The binder covered a helix and a neighbouring strand on its target, a Bacteroidota protein containing a type I restriction enzyme R protein N-terminal domain.

Target sequence: MQKLNFPQYQFDVKRDDDRLFILDQVRKKWVSLTPEEWVRQHTIAFLVMERKFPAGLIGIEKAVKINQMNKRFDVVCYNQDTNPVLLVECKAPEVEITQTVLDQALRYNSQLQVNYLLLTNGITHVIAFVDYKNKKLEYLDNIPSFDTIKG

Starting minibinder, 83 residues: MPLARSLREAVRRHIAVLLTLIRLLDAGDWEVTMPFIGDDGRRRVVSVRLDDGRVSARLHDGDDDEAAAAREAREVLPEIRRR

Backbone model:
Amino acid sequence: MQKLNFPQYQFDVKRDDDRLFILDQVRKKWVSLTPEEWVRQHTIAFLVMERKFPAGLIGIEKAVKINQMNKRFDVVCYNQDTNPVLLVECKAPEVEITQTVLDQALRYNSQLQVNYLLLTNGITHVIAFVDYKNKKLEYLDNIPSFDTIKG
Amino acid sequence: MPLARSLREAVRRHIAVLLTLIRLLDAGDWEVTMPFIGDDGRRRVVSVRLDDGRVSARLHDGDDDEAAAAREAREVLPEIRRR
């Protein structure tokens, strides 16, 4: 698999026939290993290990009902009151993170109004803090720690 | 997205995000704050506000050059709205 702009982590990978699988430690199951899944698993590992997010407060591929439609987010992180605090969109490394990707993330978040967004293809990371009360958006250099974001 | 490498590029990105937020939320005004790399290679931070068609901007590094940032925003806004 491609080397990413994340720390190196140890993952359990297996081959079953001609298919590759990776052990997802959050969902406790083997999932198909695609380029996008490789990015997702690194992002989860980074959040848990480097930013102290509790693994039990991370939801993967969660469907969230928004008015008359269901929207599925790649990763949703919750605080200890079970409110979503970070939405993550993962793309395969060959997919460029563009303004269009950010616009789509903002569209999905317009109803949920979660304050932190992370867009990543494993190489480029875009982190936004959106303060809906004060009508401000700020790009951040780093993903905040759980202690910062939970509040 | 790598950091913008000019004030003009940074302002363009701010306005695109502002127009998206205002359209999606049917809200009156928003402010976007982003870092960029200035001509001197230093990291700078600029905020751009769009309120009822009026644009303003502020550089954060203690520099009181609102006129330059505001001029860039006024020149860029029509270009982005044509998209």

At the start, the binder's first helix lay against target Q99, D103, L106, R107 and S110, while its first strand paired with the target strand running from K135 to Y139. All structures and binding effects here were computed from predicted interfaces, and none was measured. Each design added substitutions to the running best and was compared with it.

With E31M introduced, the predicted verdict for binding was no real change. Binder E31, on the first strand, had formed a salt bridge with target K136. Methionine packed against that lysine instead and kept the backbone hydrogen bonds to K135 and L137, so the charge appeared dispensable in this exchange. The starting design remained the running best.

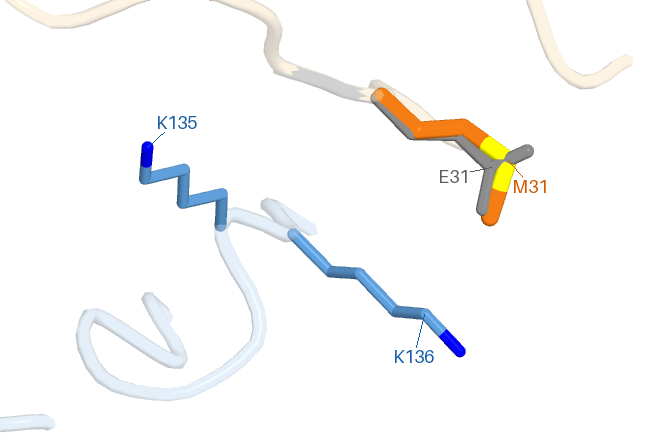
E31M beside target K135 and K136, with the old side chain gray, the new one orange and target residues blue. Here and below, any dashes link polar atoms that lie close in one sampled model; the description keeps to bonds found in a majority of the models.

The bottom line on L25Q was improved predicted binding. Binder L25, in the first helix, had rested on target S110 and Y132. Glutamine kept the Y132 contact and added hydrogen bonds to Q113 and the S110 backbone. An amide probably suited this polar edge of the site better than a hydrocarbon did. This design became the running best.

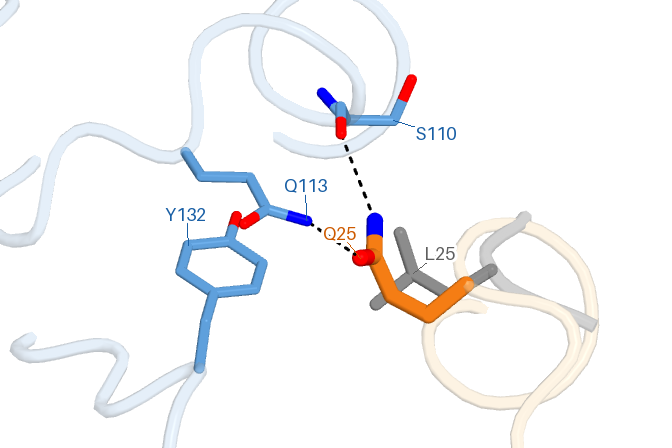
L25Q with target S110, Q113 and Y132.

As for M1T, the binder was predicted to bind far more loosely. In the running best, its N-terminal methionine made a backbone hydrogen bond with target I97 and packed against T98, Q99 and Y139. Threonine found no lasting contact, and binder Q25 lost its bond to S110, although A16 and V32 gained some packing. The short side chain may have lacked the reach to hold the terminus down. M1 was kept.

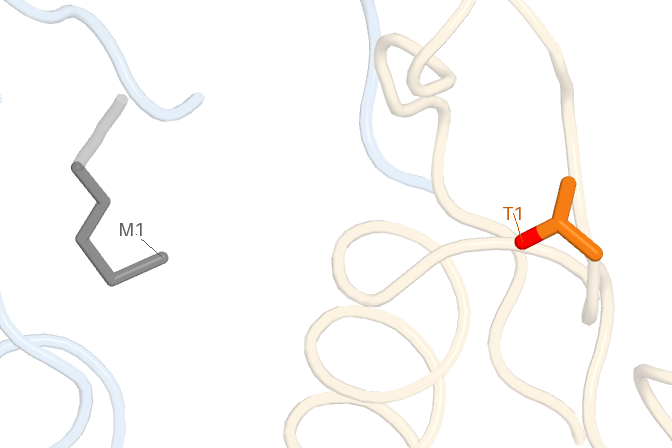
M1T, with the old binder laid onto the new pose and no target residue near enough to draw.

When introduced together, L21Y+L24A+E31D+R43K severely impaired predicted binding. The model could not place the binder reliably, so the new contacts were unknown. Binder L21 had packed on target L106 and L137, and L24 on L106 and R107, while E31 and R43 had formed salt bridges with K136 and D141. Crowding at one leucine site and a gap at the other were plausible causes, but no substitution could be singled out. All four were dropped.

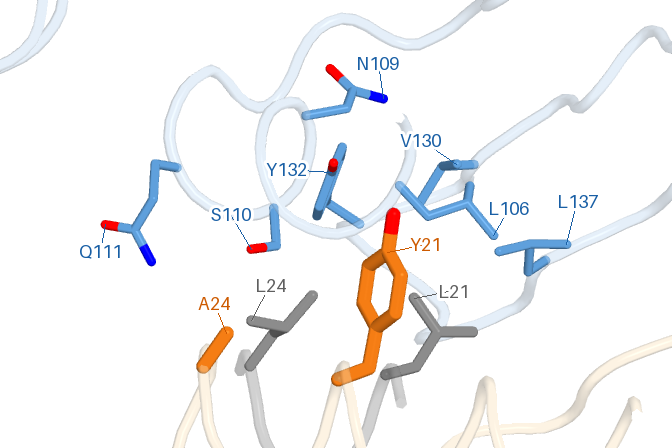
L21Y and L24A with target residues including L106, S110, Y132 and L137.

In the H14P+V17T+D29Y design, the binder's modelled hold on the target was stronger. Binder V17, in the first helix, had only grazed its target neighbours. Threonine, similar in size but bearing a hydroxyl, hydrogen-bonded to Q99 and Y139 and packed on L137. Y29 stayed against target K135 without the former salt bridge, and position 14 had no steady contact before or after. Binder V32 and P35 gained packing on Y139, while Q25 lost its S110 bond. T17 offered the likeliest explanation, though it was not tested alone. All three entered the running best.

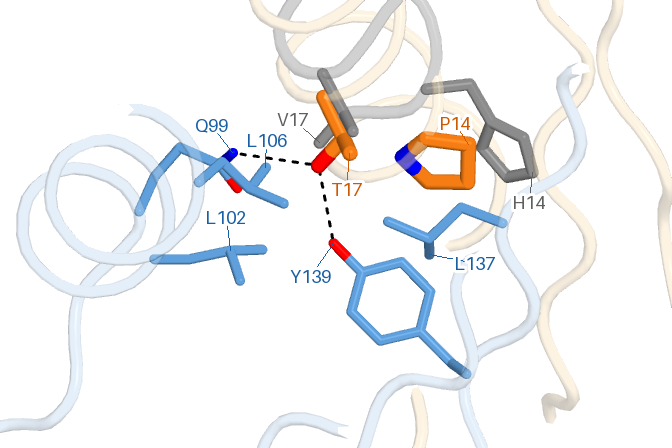
V17T and H14P with target Q99, L102, L106, L137 and Y139.

The Y29S+R54E+L59F+A70T design showed enhanced computed binding. At the start of the binder's first strand, serine only brushed target K135, where tyrosine had packed. Positions 54 and 59 in the third strand and 70 in the second helix had no steady target contact in either form. The contacts did not explain the gain, which may have come through the binder's own fold. This became the running best.

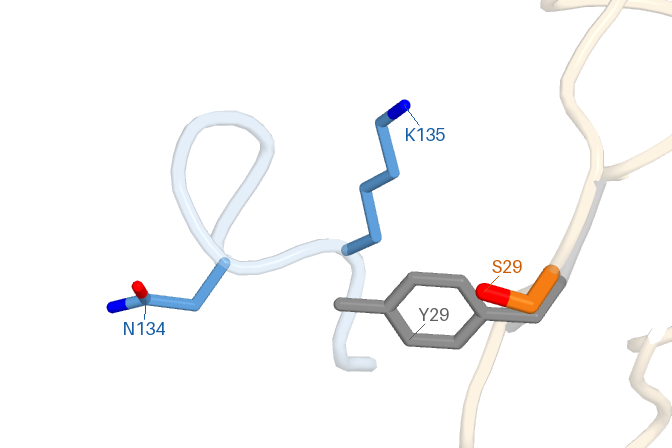
Y29S beside target N134 and K135.

With I22L+Q25L+M34G, the predicted verdict was weaker binding. Restoring leucine at binder position 25 traded the hydrogen bond to target Q113 for packing on S110, undoing an earlier gain. Glycine at 34 gave up most of methionine's contact with target Y139 and may have loosened the strand. Position 22 stayed out of the interface. Either loss could have contributed, and the set was discarded.

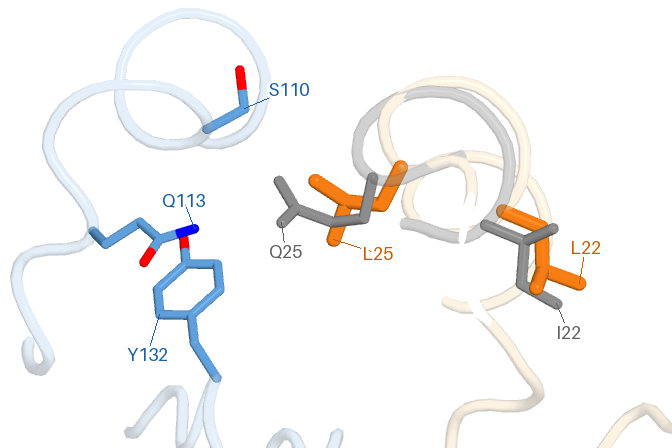
Q25L and I22L with target S110, Q113 and Y132.

For A16R+L24D+Q25M, the result was poorer predicted binding. Binder R16 packed on target Q99 as alanine had. D24 gained a salt bridge with R107 but lost leucine's contact with L106, and M25 packed on S110 and Y132 without bonding to Q113. The new charge pair apparently could not make up for the other changes, and none was carried forward.

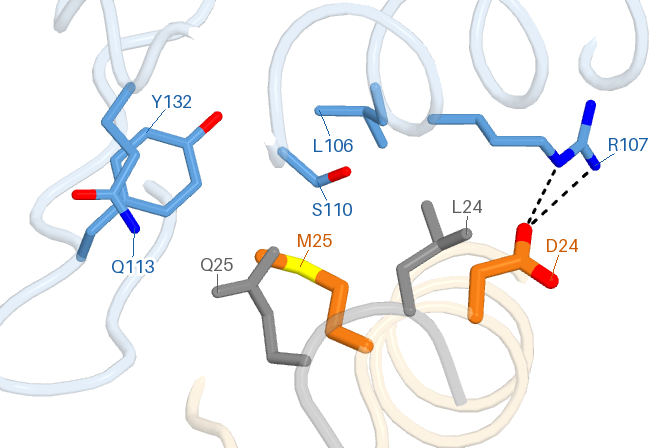
Q25M and L24D with target L106, R107, S110, Q113 and Y132.

Regarding P2S+L19R+M34G, the binder was expected to bind more loosely. Neither binder position 2, in the N-terminal loop, nor 19, in the first helix, touched the target steadily before or after. G34 again scarcely reached target Y139, and binder M1 lost the contact it by then made with V126. Glycine had now appeared in two weaker designs, though never alone. The running best stood.

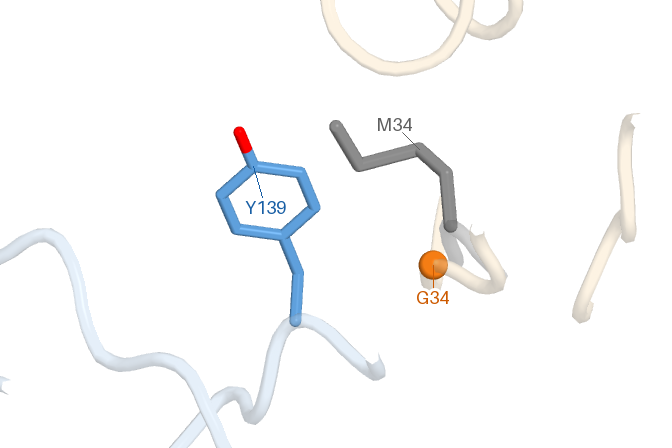
M34G beside target Y139.

Introducing A4P+L19R+L24A impaired modelled binding. Binder positions 4 and 19 remained clear of the target. Alanine at 24 only skimmed target S110, apparently too short to cover L106 and R107 as leucine had. Binder R13 also lost its packing on Y139, while M1 gained contacts with I97 and T98 and Q25 regained its S110 bond. The lost leucine was a plausible but unproven cause. These substitutions were set aside.

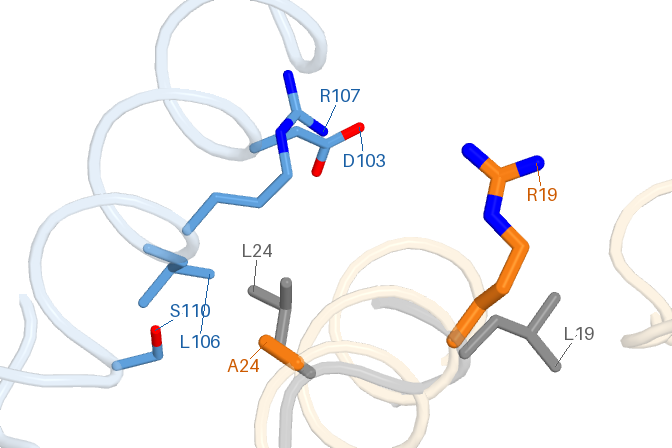
L24A and L19R with target D103, L106, R107 and S110.

In the S6A design, the predicted hold on the target was far weaker. Binder S6, in the N-terminal loop, had no steady target contact, yet the pose shifted when it was replaced. Alanine lay loosely near target N5, I123, T124 and H125, and binder L3 packed on F46 and H125. Binder E9 approached the like-charged target E96, while M1 and R13 lost their contacts with V126 and Y139. The serine hydroxyl may have helped to shape the loop leading into the helix. S6 stayed.

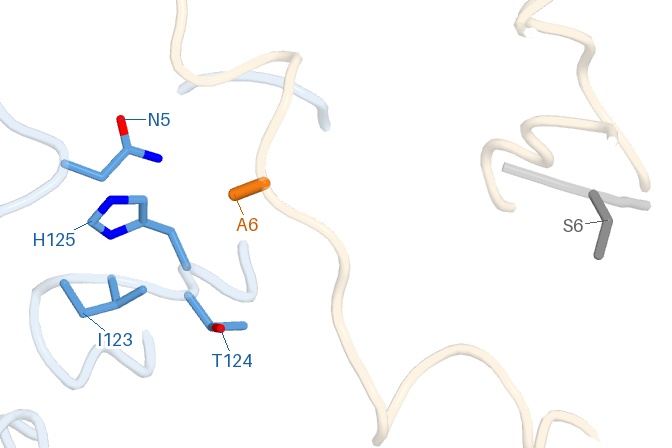
S6A with target N5, I123, T124 and H125, the old binder laid onto the new pose.

L19R alone gave diminished predicted binding. Neither side chain contacted the target steadily, so the interface offered no explanation. Leucine may have supported the first helix within the binder. The result also meant that the two earlier losses involving L19R could not safely be blamed on M34G or L24A. L19 was retained.

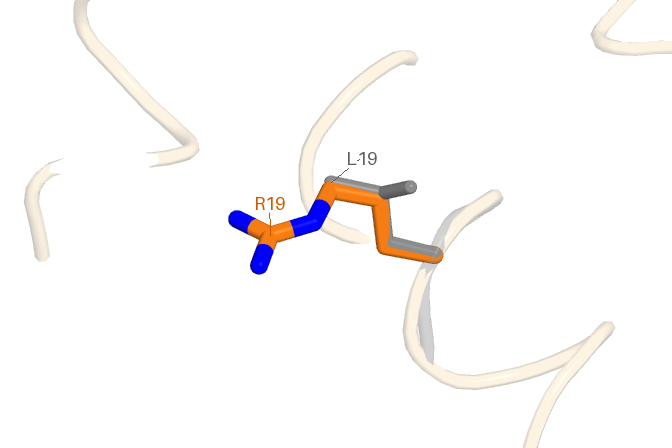
L19R, with no target residue close enough to draw.

With M1I+L21Q+E31N+R43L, the computed verdict was a large impairment. Binder I1 kept target H125 but exchanged V126 for I127, D141 and N142. Q21 hardly reached L106 and no longer packed on L137. N31 preserved the strand pairing but lost the K136 salt bridge, and L43 lost the one with D141. Binder T20 and L24 also came off L106, and Q25 lost its Q113 bond. A polar residue in the hydrophobic centre may have unseated the helix, though the four effects were inseparable. The design was dropped.

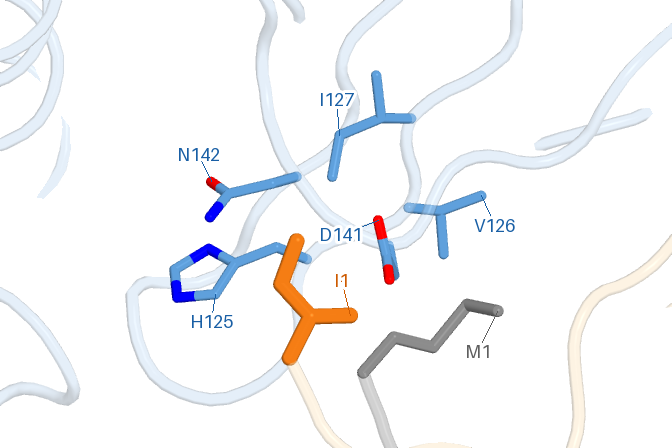
M1I with target H125, V126, I127, D141 and N142.

The upshot of V46L was essentially unaffected predicted binding. Binder position 46, in the second strand, made no steady target contact with either hydrophobic residue. Binder M1 lost its packing on target V126 at no evident cost, suggesting that this particular contact mattered little. The running best was unchanged.

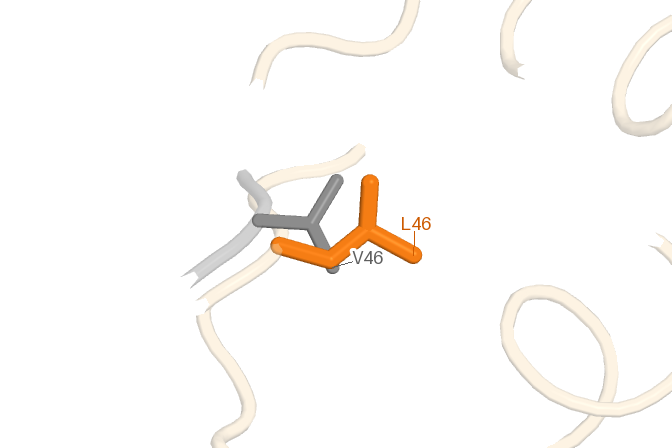
V46L, with no target residue in drawing range.

As for M34T, the binder was predicted to bind much like the running best. Threonine packed on target Y139 as methionine had. A smaller, branched side chain well suited to strands seemed sufficient here, but it brought no advantage and M34 stayed.

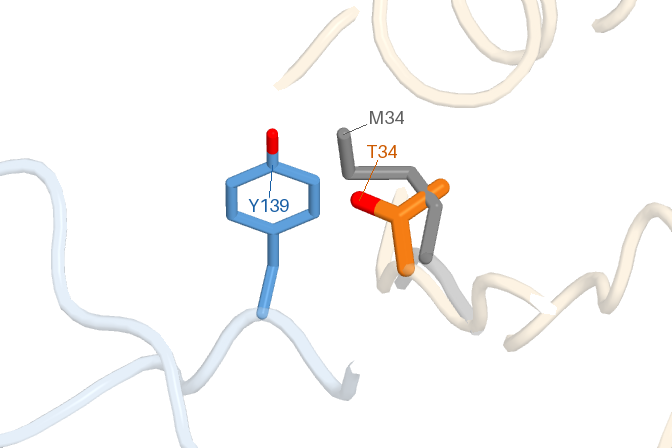
M34T beside target Y139.

When introduced together, R13D+A16W+V32Y greatly impaired predicted binding. Binder R13, in the first helix, had packed on target L102 and Y139, whereas the short aspartate only grazed Q99. W16 still contacted Q99, and Y32 still contacted L137 and Y139, so their bulk gained them no new partners. Binder T17 picked up L102, but T20 lost L106 and M1 lost V126. Both the lost reach and crowding could have contributed. None was kept.

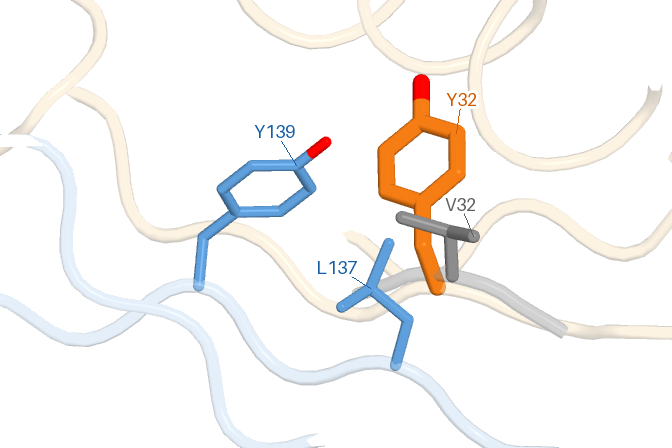
V32Y with target L137 and Y139.

The best design overall carried H14P+V17T+L25Q+D29S+R54E+L59F+A70T relative to the start. It was predicted to bind far better than the starting binder, with a confidently modelled interface.

Final sequence: MPLARSLREAVRRPIATLLTLIRLQDAGSWEVTMPFIGDDGRRRVVSVRLDDGEVSARFHDGDDDEAAATREAREVLPEIRRR

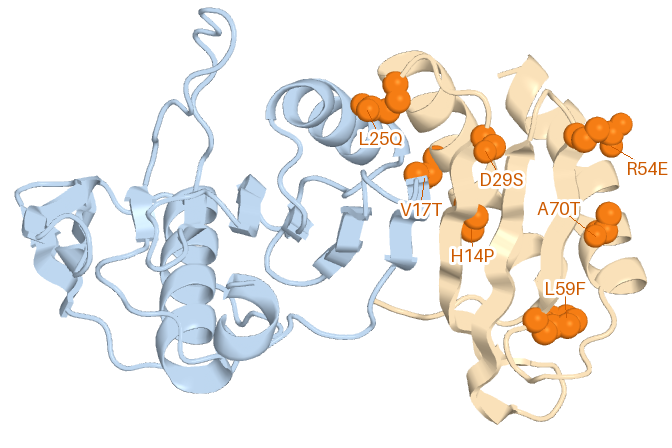
The final complex, with the target pale blue, the binder pale orange and side chains differing from the start as orange spheres.

Overall, the predictions favored a hydrophobic centre with hydrogen bonds around it. Binder L21 and L24 covered target L106, L21 and V32 met L137, and W30 lay against V130 and Y132. Around these, glutamine at 25 reached target Q113, and threonines at 17 and 20 bonded to Q99, Y139 and D103. Only the glutamine was shown to help on its own. Binder positions 31 and 33 supplied backbone pairing with the target strand, with glutamate or methionine acceptable at 31 and methionine or threonine at 34. The favored design also kept the long R13 against target L102 and Y139, and R43 paired with D141.

The clearest substitutions to avoid were M1T, S6A and L19R, each of which lowered predicted binding alone, even though S6 and L19 made no steady target contact. Less certainly, because they came in groups, the predictions argued against replacing the leucines at 21 and 24, shortening R13, putting glycine at 34, or adding bulk at 16 and 32.